The target was the CST complex subunit Ten1 from Aureobasidium.

Target sequence: MSASSPLPSRLCSISQLPTLRSSDKVRFLGCVNHYDEATATLSLFHNFPTPQDRQIAQVDISQLLDTIDRQLLQIGAWINVVGYVTPSTSTNRIQVQAVIIWSAGAINLQQYETALVSRQTT

Starting nanobody sequence: QVQLQESGGGLVQPGGSLRLSCAASGFILSNYPMYWVRQAPEKGLEWVSTIFGGSSAKYYKDSVKGRFTVSRDNAKNTLYLQMNSLKPEDAAQYYCAKAPSFGFGDVDEIESRGQGTQVTVSS

This is the structural model for those sequences.
């Protein structure tokens, strides 16, 4: 039985997001490529499994603006996201409505990538 | 070596309060997400709360939200759980746990935990 979270978040890579259903709750890590202040949208990427698999997640943080530390939005920062996949018409524009974001700090990418591999669903 | 030691458990009546402490050594607590998890007899581990490294962001299981508060004192490298309005269903062994930087309350993501401290709620 799930440990009483309303909906479990799925640990995934940005490259896996297009395979998920709209409204799936997801958790992923990405590096800030760009922040569009006008739309409150973070563009995150993660070169995984290879740099050729790079995808861009468009993460809407508009509901978080009152509580977020804006230093998290700096280009090159590594950010964790929990949110919901939202409809998108582009294979390179995965849309996510963020519930929370937080800094990964001194990230260990190999640890994250190992966890992704071990938790892949069929 | 990473070590975590919980304390502050005890017996309280329903509606009572307890403050749990978790002393950490071997790592800088504020660099990692830290969980409080609990285990009732013959049940699995249950996530209770997360406090994220580098920020003050905090997350709670729905049934404890508004009653429990997680915090940390970086100078003492110590994590706390303030538990108010305790209910019989909160009775459990409570553990603090170190998670990887991407951790968000999945108990399968625990890297280390302490021996726990018992919270008993009875009238």
């Amino acid at each position: 039985m799930s440990a009483s979270s309303p909906l479990p978040s799925r640990l995934c890579s940005i490259s896996q997001l297009p395979t998920l259903r709209s409204s799936d709750k997801v958790r992923f890590l990405g590096c800030v490529n760009h922040y569009d202040e006008a739309t409150a949208t973070l563009s995150l990427f993660h070169n995984f499994p290879t740099p050729q698999d790079r995808q861009i997640a468009q993460v809407d943080i508009s509901q978080l603006l009152d509580t977020i530390d804006r230093q998290l939005l700096q280009i090159g920062a590594w950010i964790n996201v929990v949110g919901y996949v939202t409809p998108s018409t582009s294979t390179n524009r995965i849309q996510v409505q963020a519930v929370i974001i937080w800094s990964a700090g001194a990230i260990n990418l190999q640890q994250y990538e190992t966890a992704l591999v071990s938790r892949q669903t069929t | 070596q990473v070590q975590l030691q919980e304390s502050g458990g005890g017996l309280v009546q329903p509606g009572g309060s307890l403050r749990l402490s978790c002393a950490a050594s071997g790592f800088i607590l504020s660099n990692y997400p830290m969980y409080w998890v609990r285990q009732a007899p013959e049940k699995g581990l249950e996530w209770v709360s997360t406090i994220f490294g580098g920020s003050s962001a905090k997350y709670y299981k729905d049934s404890v939200k508004g009653r429990f508060t997680v915090s940390r004192d970086n100078a003492k490298n110590t994590l706390y759980l303030q538990m108010n309005s305790l209910k019989p269903e909160d009775a459990a062994q409570y553990y603090c746990a170190k998670a990887p930087s991407f951790g968000f309350g999945d108990v399968d993501e625990i890297e280390s935990r302490g021996q726990g401290t018992q919270v008993t709620v009875s009238s």

All structures and outcomes described here came from computational prediction, not from measurement.

The first mutant combined Phe102→Tyr, Phe104→Val and Glu109→Lys in the nanobody's CDR3 (numbered sequentially along the chain). It was expected to reduce affinity relative to the starting design, which served as the reference. Binder Phe102 had rested against target Leu11, Gln111, Tyr112 and Ala115, and binder Phe104 against target Arg27, Val82, Ile100 and Trp102. Binder Glu109 had formed salt bridges with target Arg27 and Arg119. The mutant could not be placed reliably on Ten1. A lysine facing two arginines was a plausible cause, although the substitutions were not separated.

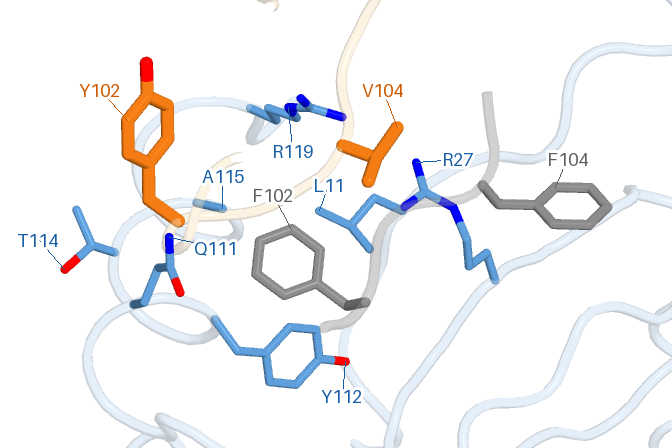
Phe102→Tyr and Phe104→Val on the reference pose, with old side chains in gray, new ones in orange, and target residues including Leu11, Arg27 and Tyr112 in blue. The close-ups each come from a single predicted structure, whose polar contacts are dashed; the text follows the consensus of the predictions, so the two can differ.

Ser101→Ala with Glu111→Asp, both in CDR3, was also expected to reduce affinity. In the reference, binder Ser101 made backbone hydrogen bonds with target Asp-free neighbors Asn80 and Trp102, and binder Glu111 hydrogen-bonded to target Gln111. No dependable binding geometry emerged for the mutant, and either the missing hydroxyl or the shorter acid could have been responsible.

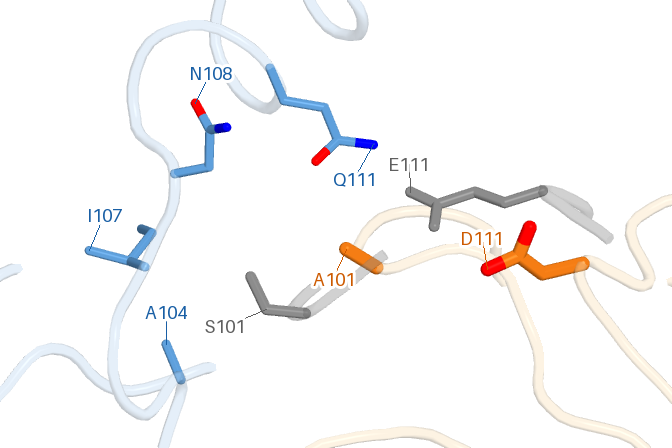
Ser101→Ala and Glu111→Asp near target Ala104, Ile107, Asn108 and Gln111.

For the CDR3 pair Pro100→Asn and Glu109→Trp, the prediction was reduced affinity. Binder Pro100 had only grazed target Gln111, whereas binder Glu109 had paired with two target arginines. The new arrangement was uncertain, but a bulky, neutral tryptophan could not have kept those salt bridges, making it the likelier suspect.

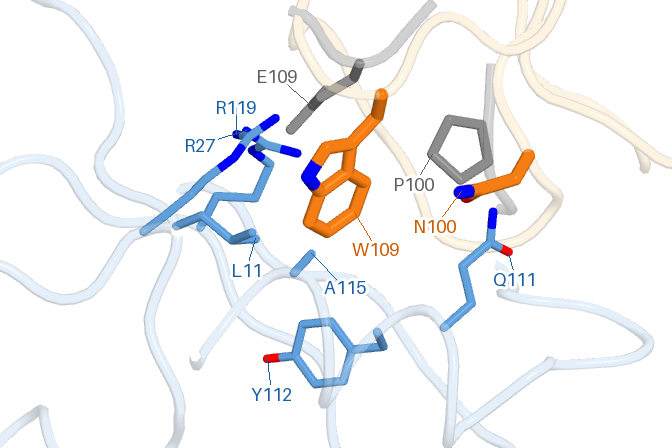
Pro100→Asn and Glu109→Trp on the reference pose, with target Arg27, Gln111 and Arg119.

Ser101→Pro alone was expected to reduce affinity. The serine's backbone hydrogen bonds with target Asn80 and Trp102 gave way to a complex too uncertain to interpret. Proline lacks an amide hydrogen and restricts the backbone, so it may have disturbed the loop shape supporting those bonds.

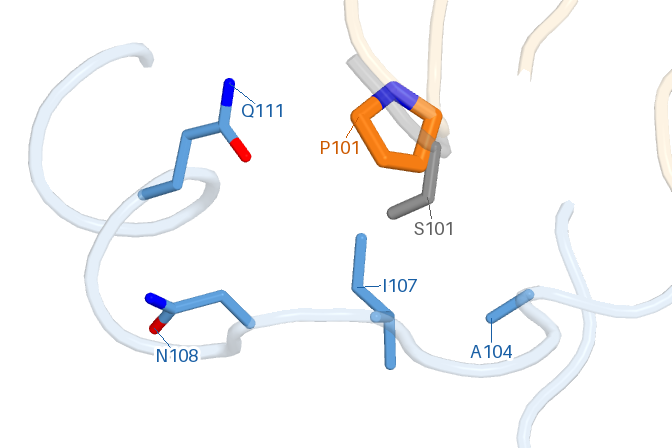
Ser101→Pro beside target Ala104, Ile107, Asn108 and Gln111.

Pro100→Phe, one residue earlier, was expected to enhance affinity, and this mutant became the reference. Where proline had hardly reached target Gln111, phenylalanine packed against this helix residue. The flat ring probably buried more of the glutamine, and removing proline may also have let the loop settle more comfortably.

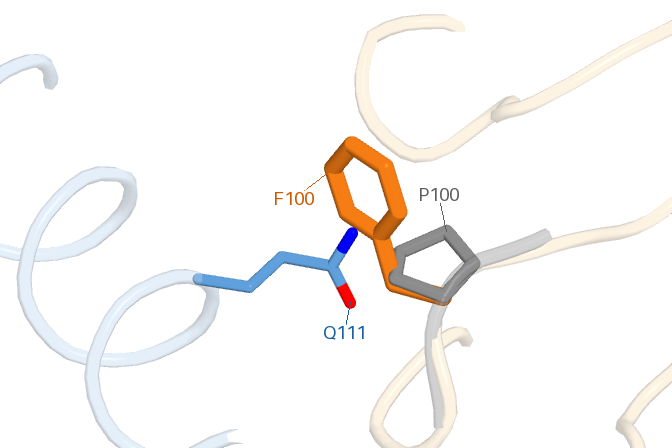
Pro100→Phe next to target Gln111.

With Phe100 retained, Ser101→Tyr was predicted to reduce affinity. The backbone bonds to target Asn80 and Trp102 could no longer be assessed, because the nanobody had no convincing placement. Together with the proline result, this suggested a closely fitted stretch of loop that suited a small, unconstrained residue.

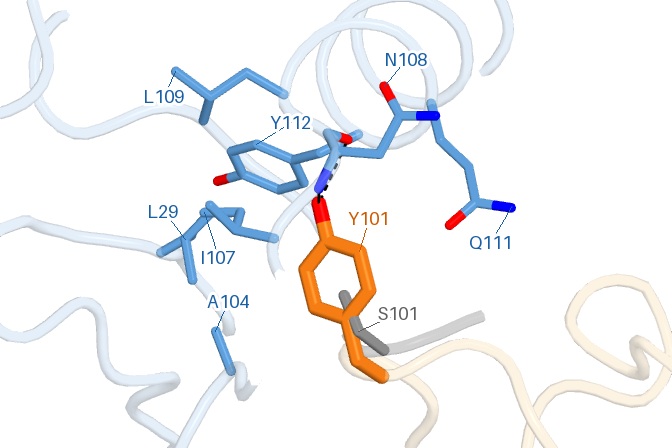
Ser101→Tyr among target residues including Leu29, Ala104, Ile107 and Tyr112.

Glu109→Gln was expected to reduce affinity as well. Glutamine kept nearly the shape of glutamate but lacked the charge that had paired with target Arg27 and Arg119, and no reliable complex was obtained. As a single substitution, it gave the clearest evidence that negative charge mattered here.

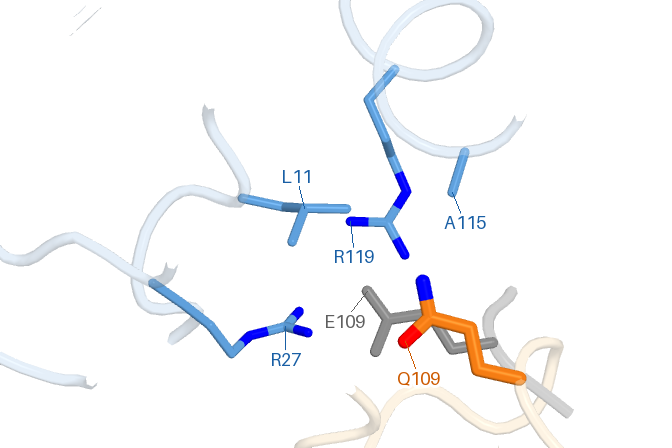
Glu109→Gln with target Leu11, Arg27, Ala115 and Arg119.

Gly103→Tyr, in the middle of CDR3, was expected to reduce affinity greatly. The glycine had made only marginal contact with target Arg27 and Trp102, yet replacing it left the binding mode unresolved. A residue with little contact can still matter: glycine may have allowed a tight turn, or a close approach with no room for a large side chain.

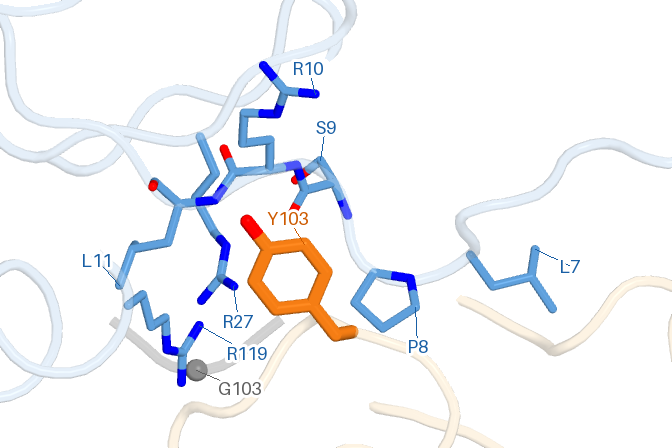
Gly103→Tyr on the reference pose, near target Leu7 through Leu11, Arg27 and Arg119.

In CDR2, Ala57→Met was expected to leave affinity about unchanged, and it was not carried forward. Alanine had scarcely met target Ile100, while the longer methionine packed against it and the nanobody shifted on the target. The added hydrophobic contact may have been offset by that shift or by the cost of ordering a flexible side chain.

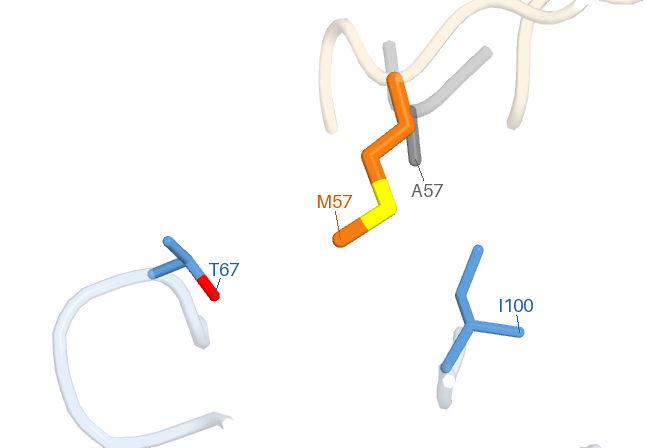
Ala57→Met near target Thr67 and Ile100.

Phe104→Pro brought a large predicted reduction in affinity. In the reference, this CDR3 ring lay against target Arg27, Val82 and Trp102; the mutant had no trustworthy placement. Proline presumably removed a broad surface suited to those strand residues, and it may also have distorted the loop beside binder Gly103.

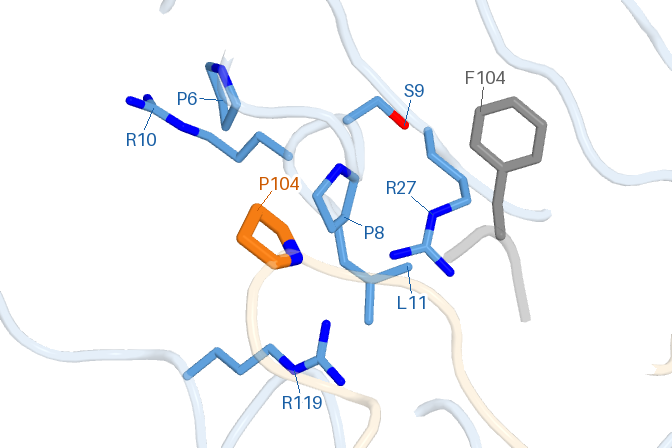
Phe104→Pro on the reference pose, with target residues including Ser9, Leu11, Arg27 and Arg119.

Phe52→Leu in CDR2, together with Phe100→His in CDR3, was expected to reduce affinity. Binder Phe52 had covered target Ile100 and Trp102, but leucine reached only the tryptophan. Histidine exchanged packing against target Gln111 for a hydrogen bond to it, and the unchanged binder Ser101 lost its backbone bond to target Trp102. The new polar contact apparently did not repay these losses, though neither substitution could be blamed alone.

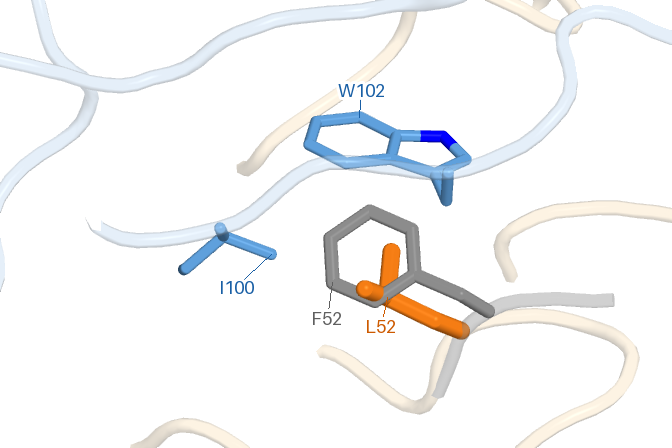
Phe52→Leu beside target Ile100 and Trp102.

The CDR3 mutant carrying Ser101→Asn, Phe102→Ser and Glu111→Arg was expected to reduce affinity sharply. The original residues had supplied, respectively, backbone bonds to target Asn80 and Trp102, packing around target Tyr112 plus a backbone bond to Arg27, and a hydrogen bond to target Gln111. The new contacts could not be established. Losing the aromatic ring was plausibly costly, but a changed loop residue and a charge reversal accompanied it.

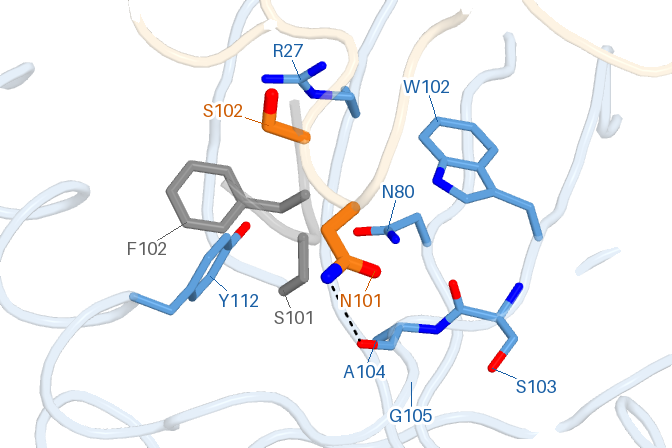
Ser101→Asn and Phe102→Ser with target Arg27, Asn80, Trp102 and Tyr112.

For Phe52→Tyr, Gly103→Gln and Glu109→Asp, a large reduction in affinity was expected. The reference's packing on target Ile100 and Trp102 and its salt bridges to Arg27 and Arg119 could not be followed in the poorly defined complex. Replacing the glycine echoed the earlier result at that position, although the added hydroxyl or the shorter reach of aspartate could have contributed.

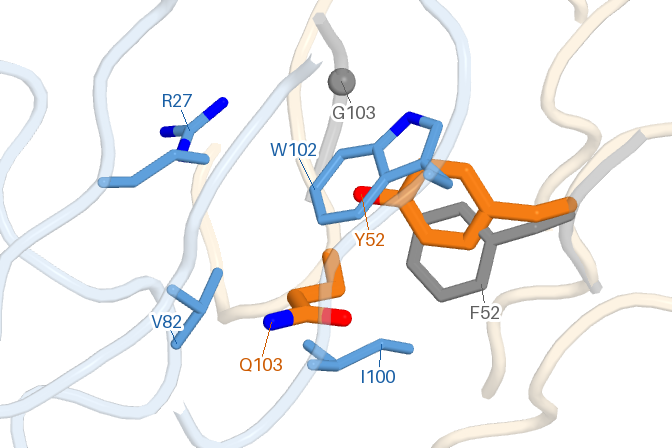
Phe52→Tyr and Gly103→Gln on the reference pose, near target Arg27, Val82, Ile100 and Trp102.

Phe102→Trp with Phe104→Tyr was expected to enhance affinity, and both entered the reference. Binder Trp102 kept the packing against target Leu11, Gln111, Tyr112 and Ala115 and the backbone bond to Arg27, and it also reached target Ile107. Binder Tyr104 preserved the contacts with target Arg27, Val82 and Trp102. The larger indole may have filled its site better, but the gain could be assigned only to the pair.

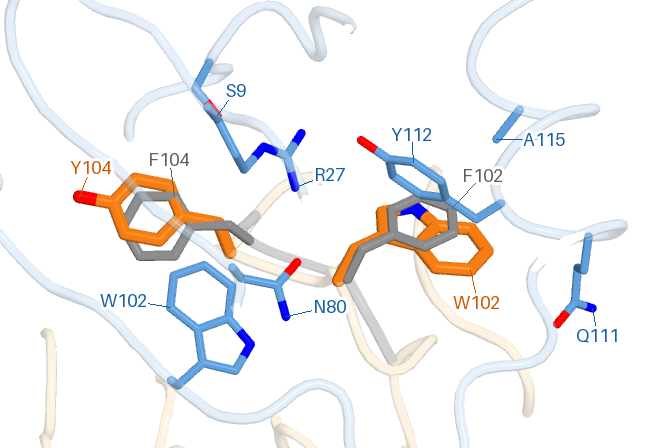
Phe102→Trp and Phe104→Tyr among target Arg27, Trp102, Gln111, Tyr112 and Ala115.

Asn31→Asp in CDR1, joined by Gly53→Pro and Lys58→Thr in CDR2, was expected to enhance affinity, so all three were kept. Binder Gly53 had merely brushed target Trp102, whereas proline packed against it and may have stiffened CDR2. Binder positions 31 and 58 had no persistent target contact before or after, so contacts did not explain any part they played. Proline offered the visible explanation but was never tested alone.

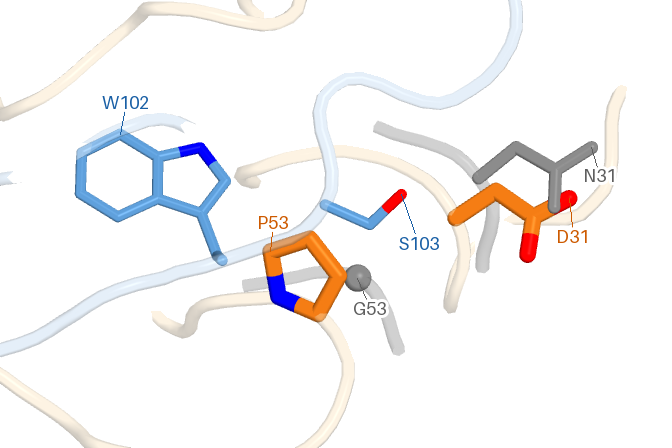
Gly53→Pro and Asn31→Asp with target Trp102 and Ser103.

This last mutant was the best overall, carrying Asn31→Asp, Gly53→Pro, Lys58→Thr, Pro100→Phe, Phe102→Trp and Phe104→Tyr. Together these were expected to enhance affinity greatly over the start, although the interface was modelled with only moderate confidence.

Final nanobody sequence: QVQLQESGGGLVQPGGSLRLSCAASGFILSDYPMYWVRQAPEKGLEWVSTIFPGSSATYYKDSVKGRFTVSRDNAKNTLYLQMNSLKPEDAAQYYCAKAFSWGYGDVDEIESRGQGTQVTVSS

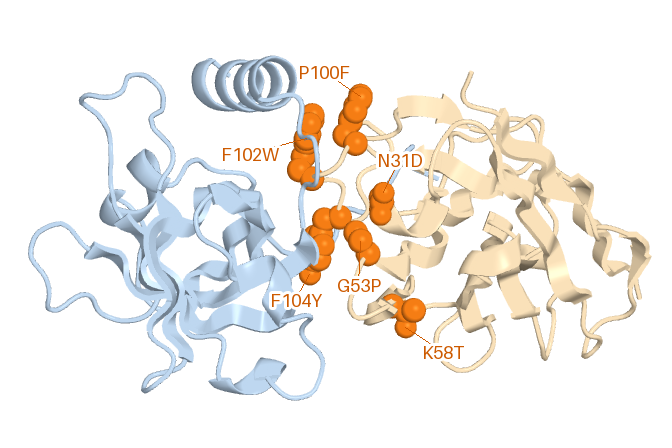
The whole final complex, with Ten1 in pale blue, the nanobody in pale orange, and side chains that differ from the start as orange spheres.

Against Ten1, the predictions favored an aromatic CDR3. Binder Phe100 lay on target Gln111, binder Trp102 on target Ile107, Gln111, Tyr112 and Ala115, and binder Tyr104 on target Leu7, Arg27, Val82 and Trp102. Further rings, from binder Pro33, Phe52 and Pro53, gathered around the target's Trp102, while binder Tyr59 and framework Trp47 covered target Leu7. Acids completed the interface, with binder Glu109 bridging target Arg27 and Arg119 and binder Asp106 also pairing with Arg119.

The predictions also favored keeping the small Ser101 and Gly103 between the binder's CDR3 rings. They disfavored proline at binder positions 101 and 104, bulk at 101 and 103, and loss of the charge at 109. Less certainly, since the evidence came from combined substitutions, they argued against trading the aromatic rings at binder positions 52 and 102 for smaller side chains.